Minibinder swaps against a SpoIIAA-like protein

The starting design was an 88-residue minibinder that laid two helices against a largely hydrophobic face of a SpoIIAA-like protein from Thalassovita mediterranea. All structures and binding outcomes here were computed, and none came from an experiment.

Target sequence: MLTVTKPQENRIDITLSGKIDATTMRQGLDDLLSLSEGITNGVMMYRIPDFAMPSFAAIGVEMTRLPALFGLLTKFDRCAVLTDAAWLKSAAEMKGSLFGGIDIKAFDLDQNEEAEAWLKA

Starting binder: HEEEEEGETEEERRRRKRRRKLRAILNANKENIKIAKALYELVSEYLENGEISEEEAEEALANLVIAIAQAEEAYDETEEELEEELAQ

This is the structural model for those sequences.
């Protein structure tokens, strides 16, 4: 399951759970790009309750969207990643440190209040 | 005189942050070209070995070719954008 919502003017919420196919990836990424139009200084909450590797076809779809998705770096200042997987937390924070264009911070799945506070800081 | 000029310091900070974001986008597209090429080889191997269906492989490989072209174009566009930002 991949869902993308815009609960507030400058806020995008993403939930990625389980294995996703090419159709789901295409719809989710296109929704993300569409909902992000006009956002400046936005924040993102990215929940990953159950990670599974996407299919090769879904990875191919994702790769075609990556240039546009990297363009989102100019629209967002902070991204909170909520997951209980230690390796995902490390990867998310390492990626944020390497790019320096957006602040990325990892939280446990039950740390909603902490993530919300950090996004608003 | 000013430790942190409200308008000017803020404007300079915004420009530095934008340049950092543009450089990050440049590097991301450069790495994506490498990753897309490696994935193309991996999917090709899986298809040859019968580990994935011909239908899934065809879709993935076609999208990877598109992704490489798009990443190369995005790299060039971002490079131009960064040059303009640095010229200000």
């Amino acid at each position: 399951m991949l869902t993308v919502t815009k609960p507030q003017e400058n806020r995008i919420d993403i939930t990625l759970s389980g294995k996703i196919d090419a159709t789901t990836m295409r719809q989710g990424l296109d929704d993300l790009l569409s909902l992000s139009e006009g956002i400046t200084n936005g924040v993102m909450m990215y929940r990953i309750p159950d990670f599974a590797m996407p299919s090769f076809a879904a990875i191919g779809v994702e790769m075609t969207r990556l240039p546009a998705l990297f363009g989102l770096l100019t629209k967002f200042d902070r991204c909170a990643v909520l997951t209980d997987a230690a390796w995902l937390k490390s990867a998310a924070e390492m990626k944020g440190s390497l790019f320096g264009g957006i602040d990325i911070k990892a939280f446990d799945l039950d740390q909603n209040e902490e993530a919300e506070a950090w996004l608003k800081a | 005189h000013e430790e942190e000029e409200e308008g000017e310091t803020e404007e300079e900070r915004r420009r530095r942050k934008r340049r950092r974001k543009l450089r990050a986008i440049l590097n991301a597209n450069k790495e994506n070209i490498k990753i897309a090429k490696a994935l193309y080889e991996l999917v090709s191997e899986y298809l040859e070995n019968g580990e994935i269906s011909e239908e899934e492989a065809e879709e993935a490989l076609a999208n990877l070719v598109i992704a490489i072209a798009q990443a190369e174009e995005a790299y060039d566009e971002t490079e131009e954008e960064l040059e303009e930002e640095l010229a200000q």

The binder's first helix ran past the target's L73, F70, L66 and M63 to F56, where the connecting loop and second helix also gathered. The second helix returned along the target's A57, G60, T64 and P67. Salt bridges joined the binder's K17 and K21 to the target's D77, and the binder's E59 to the target's R26. Each mutant was built on and compared with the baseline, the best design up to that point.

1. E56Q removed the charge from a second-helix glutamate that hydrogen-bonded to the backbone of the target's F56. Predicted binding was reduced. The glutamine held no steady contact, and the binder's L42 also came off F56. A neutral amide may have been a poorer partner for that backbone than a carboxylate.

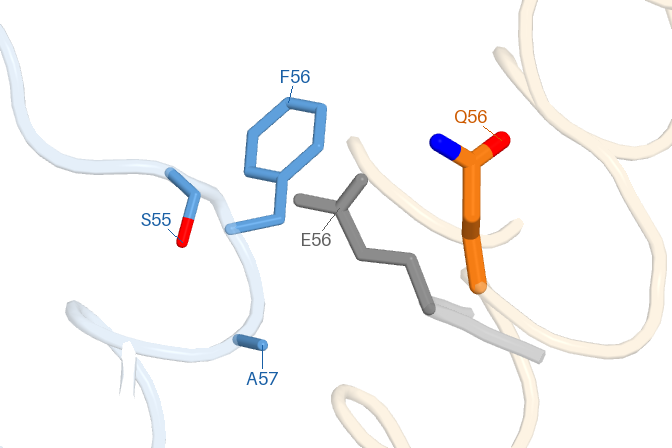
E56Q beside the target's S55, F56 and A57, with the old side chain gray, the new one orange and target residues blue. Dashes in these pictures mark polar contacts in a single prediction; some don't hold up in repeat predictions, and the text doesn't count them.

2. N63G removed a second-helix side chain that rested on the target's G60 and T64. The swap was predicted to destabilize the complex severely. No reliable pose emerged, so the contacts could not be read. Glycine probably both left a gap and loosened the helix.

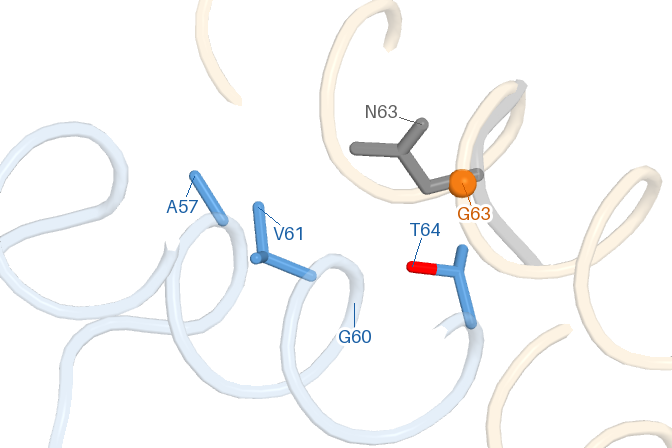
N63G with the target's A57, G60, V61 and T64.

3. A74V enlarged a second-helix alanine that lay against the target's P67. The mutant ranked worse. Valine kept that contact and the binder's N29 also reached P67, but the binder's I25 lost the target's L73. The branched side chain may have nudged the helices out of their fit.

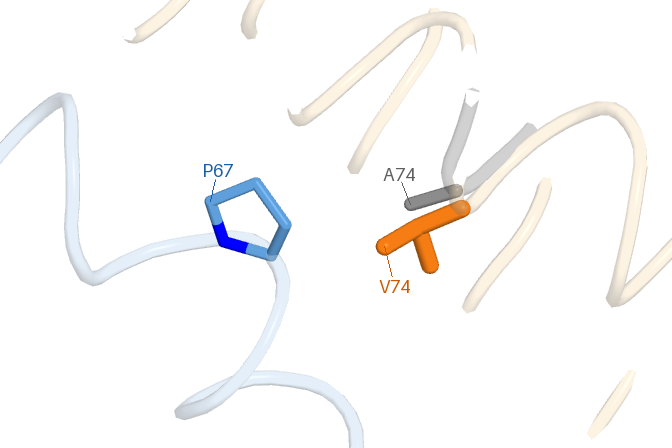
A74V next to the target's P67.

4. L64F/A74S changed two second-helix residues, a leucine against the target's M63 and the alanine against its P67. Predicted binding improved, and the pair entered the baseline. F64 lay on the target's I59 and G60, S74 stayed on P67, and the binder's A36 picked up M63. The binder's K17 lost its salt bridge to the target's D77, and K21 its contacts with the target's L73. A flat ring could suit the surface left open by a glycine, but neither swap was tested alone.

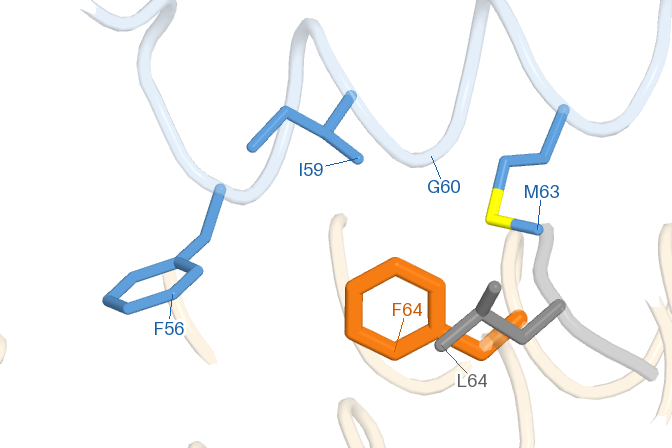
L64F among the target's F56, I59, G60 and M63.

5. L39T shortened a first-helix leucine that only grazed the target's F56, I59 and M63. Predicted binding was much weaker. Threonine just brushed M63, and the binder's A36 and L42 lost their hold on M63 and F56, despite new contacts earlier in the helix. The leucine probably supported the surrounding hydrophobic packing more than its light contacts suggested.

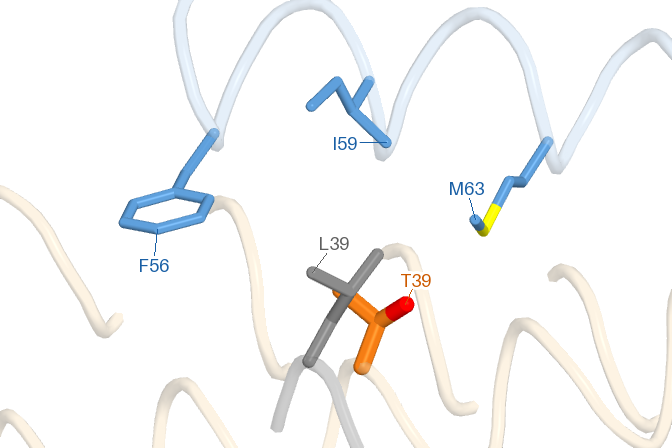
L39T with the target's F56, I59 and M63.

6. E59K reversed the charge of a second-helix residue that formed a salt bridge with the target's R26 and leaned on its A57. This mutant ranked far worse. The bridge disappeared, the lysine hardly reached A57, and the binder's Q70 left the target's T64. Attraction to the arginine had likely become repulsion.

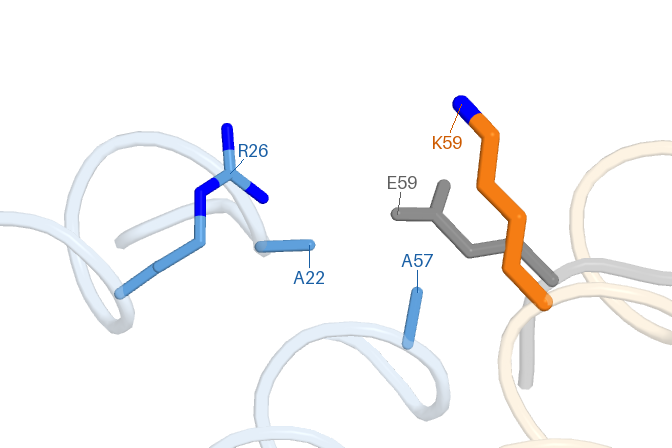
E59K near the target's A22, R26 and A57.

7. Q70L replaced a second-helix glutamine that lay against the target's T64. The swap was predicted to strengthen binding and was carried forward. Leucine met the same residue, so no new partner explained the gain. It may have covered the threonine's methyl group without the cost of burying a polar amide.

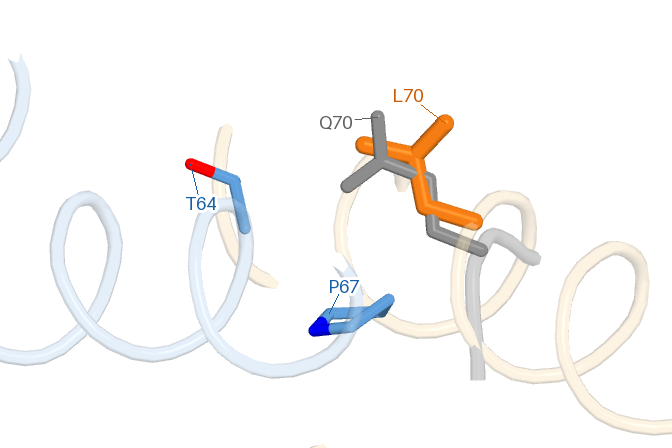
Q70L alongside the target's T64 and P67.

8. Y46E put an acid in place of a first-helix tyrosine that touched the target's F56. Predicted binding was essentially unchanged, and the baseline kept its tyrosine. Glutamate still reached F56, suggesting that this contact did not require an aromatic ring.

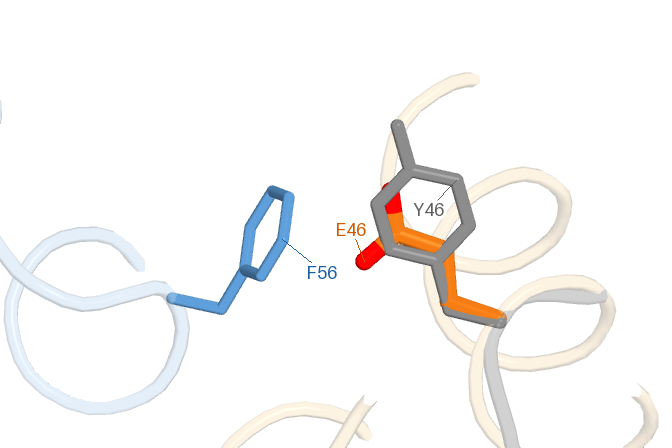
Y46E beside the target's F56.

9. S74Y put a large ring where the binder's serine met the target's P67. The swap was predicted to weaken binding, even though tyrosine kept P67 and added the target's F70. The contacts did not explain the loss, but together with the valine result it suggested that position 74 favored small side chains.

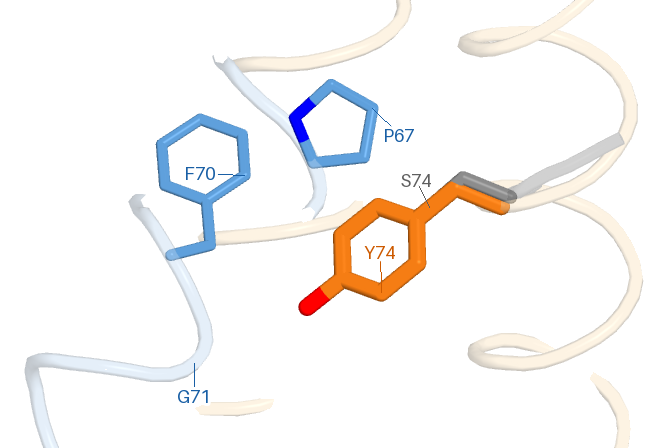
S74Y with the target's P67, F70 and G71.

10. F64W enlarged the binder's ring lying on the target's I59 and G60. Predicted binding fell sharply, and the binder could no longer be placed with confidence. A space that accepted leucine and phenylalanine was probably too tight for tryptophan's double ring.

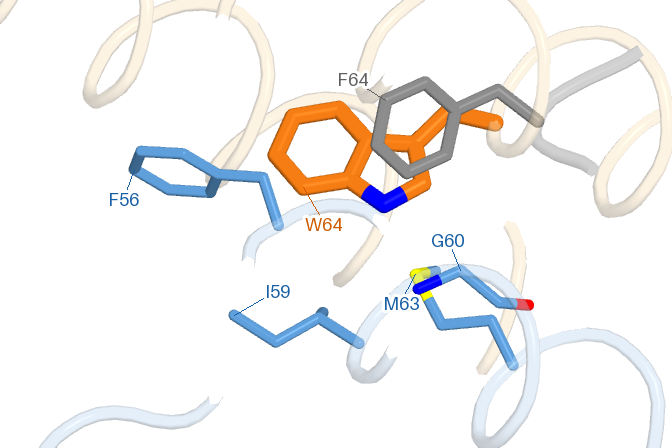
F64W among the target's F56, I59, G60 and M63.

11. Y46R/A67V changed the tyrosine on the target's F56 and a second-helix alanine tucked against its M63 and T64. The pair was predicted to destabilize the complex greatly, leaving no dependable pose. Crowding by valine was a plausible cause, since position 46 had tolerated glutamate. Arginine was never tried alone, however, so it could not be cleared.

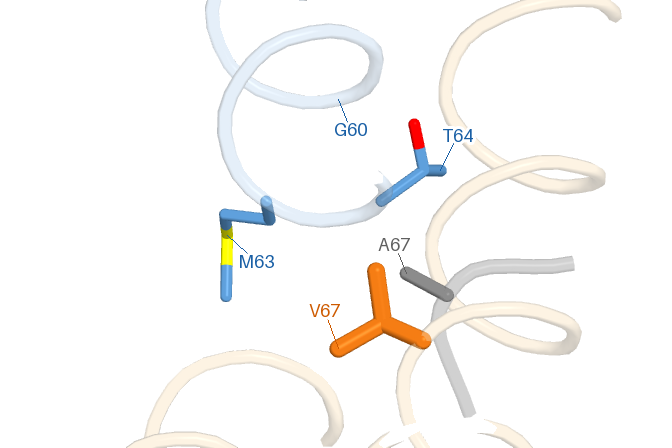
A67V with the target's G60, M63 and T64.

12. K21Q/E56T replaced a first-helix lysine, by then resting on the target's T74, and the glutamate bonded to the backbone of its F56. The mutant ranked about level with the baseline and was not adopted. Q21 skimmed the target's L73, T74, F99 and G101, T56 made no lasting contact, and the binder's I52 left F56. Unlike in the first mutant, losing the hydrogen bond brought no net cost, so either it was dispensable here or something else compensated.

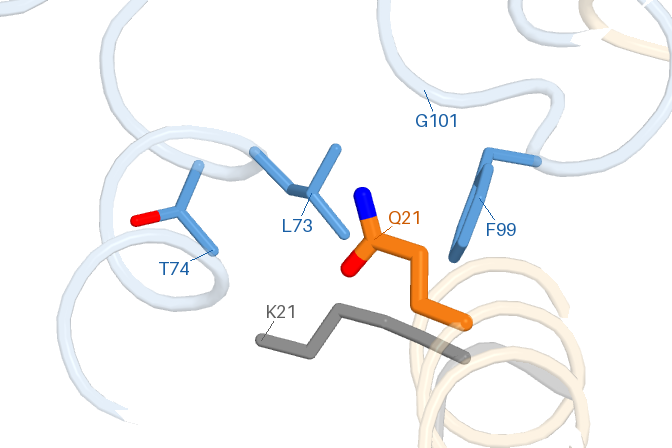
K21Q near the target's L73, T74, F99 and G101.

13. K21R exchanged the same lysine on the target's T74 for another positive residue. Predicted binding was stronger, and this became the baseline. Arginine lay against the target's L73 as well as T74. With no salt bridge seen, the gain probably came from its longer reach and broad, flat end covering more surface.

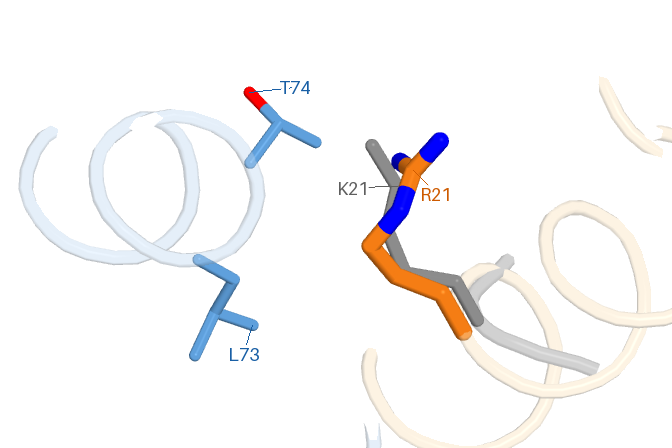
K21R against the target's L73 and T74.

14. E41K reversed a first-helix charge that had no steady contact with the target. Predicted binding stayed about the same, and the swap was dropped. Lysine found no partner either, as expected for a position away from the interface.

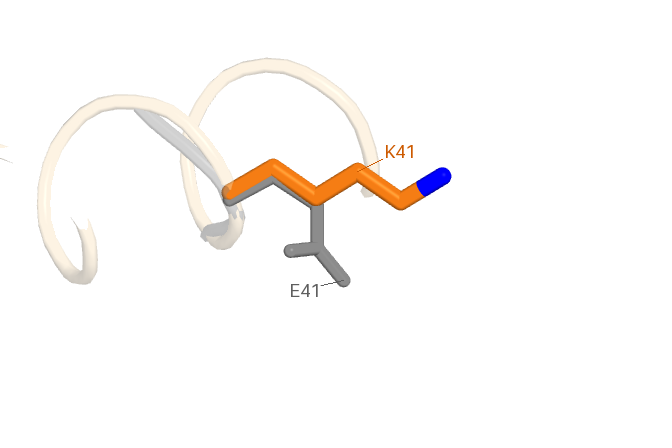
E41K, with no target residue close enough to be drawn.

15. Y46E again replaced the tyrosine on the target's F56, now with R21 in the binder. It ranked about even, and the tyrosine stayed. This time glutamate made only glancing contact with F56, further evidence that position 46 contributed little.

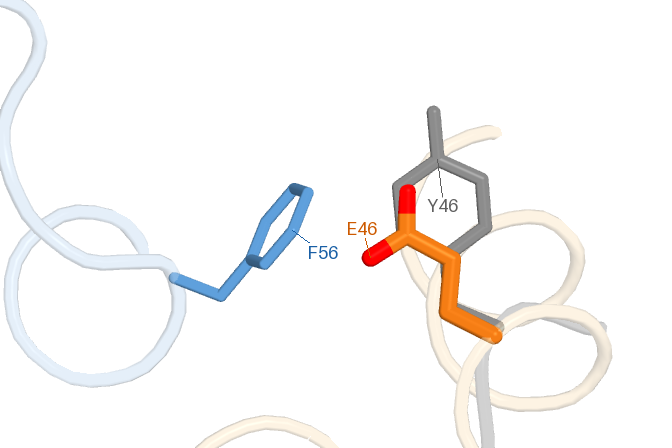
Y46E and the target's F56.

16. N63D/A69D added two acids to the second helix, replacing the asparagine on the target's G60 and an alanine with no steady target contact. Predicted binding was effectively unchanged, so neither was kept. D63 touched the target's G60 and T64, D69 remained free, and the binder's A60 lost the target's A57. Aspartate's resemblance to asparagine in shape may have preserved what glycine could not.

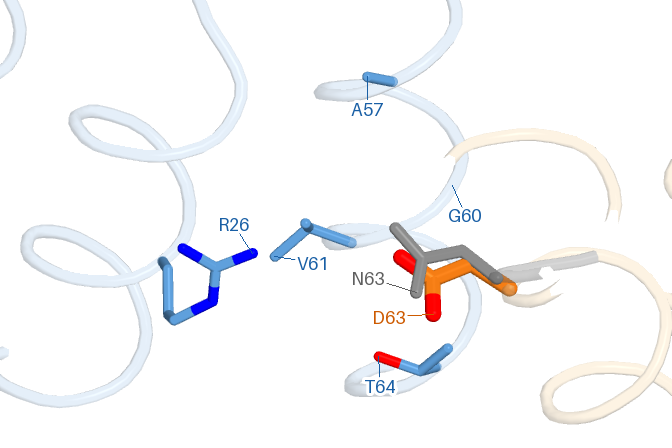
N63D with the target's R26, A57, G60, V61 and T64.

17. I35M exchanged a first-helix isoleucine on the target's M63 for a more flexible hydrophobic residue. The ranking hardly moved, and the baseline stood. Methionine kept the contact, and the binder's F64 also reached M63. Either nonpolar side chain appeared to cover this spot adequately.

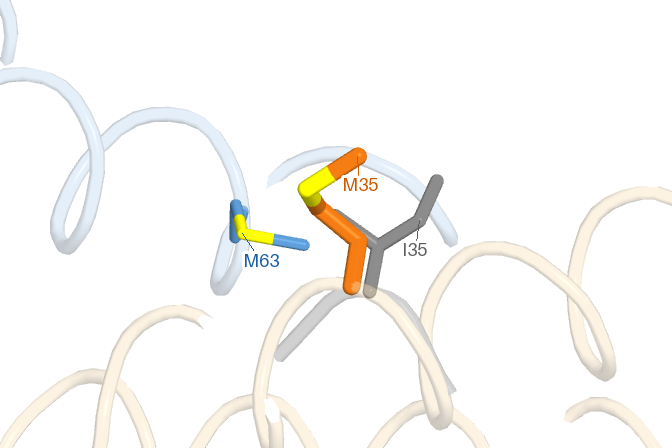
I35M next to the target's M63.

18. I25Q/N32D altered two first-helix residues, an isoleucine against the target's F70 and L73 and an asparagine lightly touching its M63, L66 and F70. Predicted binding was greatly reduced. The pose shifted, leaving Q25 on F70 and D32 on L66. The binder's R21 lost the target's L73, E56 lost its backbone hydrogen bond, and A60 lost the target's A57. An amide and a charge both seemed poorly suited to this oily patch, though their effects could not be separated.

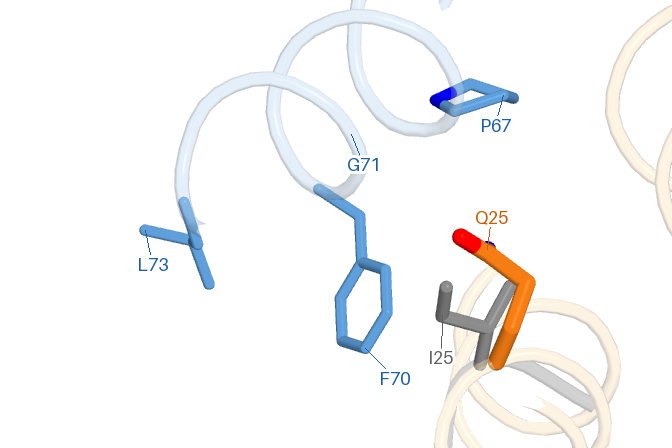
I25Q with the target's P67, F70, G71 and L73.

The best design overall was mutant 13, carrying K21R/L64F/Q70L/A74S. It ranked far better than the start, and its interface was predicted with confidence.

Final binder: HEEEEEGETEEERRRRKRRRRLRAILNANKENIKIAKALYELVSEYLENGEISEEEAEEALANFVIAIALAEESYDETEEELEEELAQ

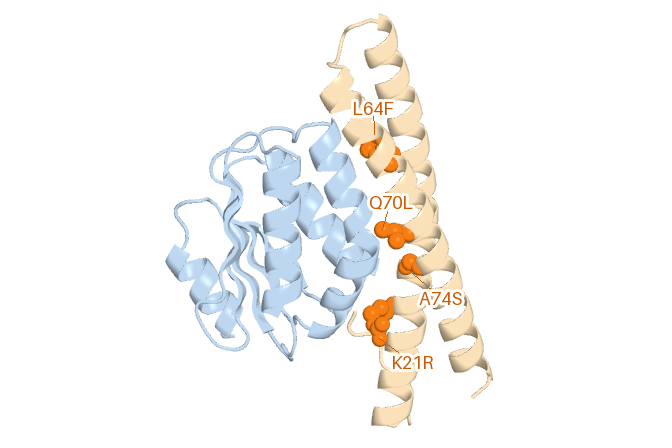
The final complex, with the target pale blue, the binder pale orange and side chains that differ from the start as orange spheres.

The predictions favored close, mostly nonpolar coverage of the target's face from F56 to L73. On the binder, that meant leucine at 39, isoleucine or methionine at 35, leucine at 70 against the target's T64, and phenylalanine at 64 over its I59 and G60, although that ring was only introduced together with S74. The binder's L42, V43, I52 and A60 surrounded the target's F56, and I25 and A28 covered its F70.

Among polar positions, the predictions favored glutamate at 59 facing the target's R26, arginine at 21 over its L73 and T74, and asparagine or aspartate at 63. Glutamate at 56 was preferred to glutamine, while positions 41 and 46 tolerated some change.

They disfavored a positive charge at 59, glycine at 63, threonine at 39, and the pairing of glutamine at 25 with aspartate at 32. Excess bulk also appeared costly: position 64 did poorly with tryptophan, 74 was best left as alanine or serine, and 67 probably needed to stay small.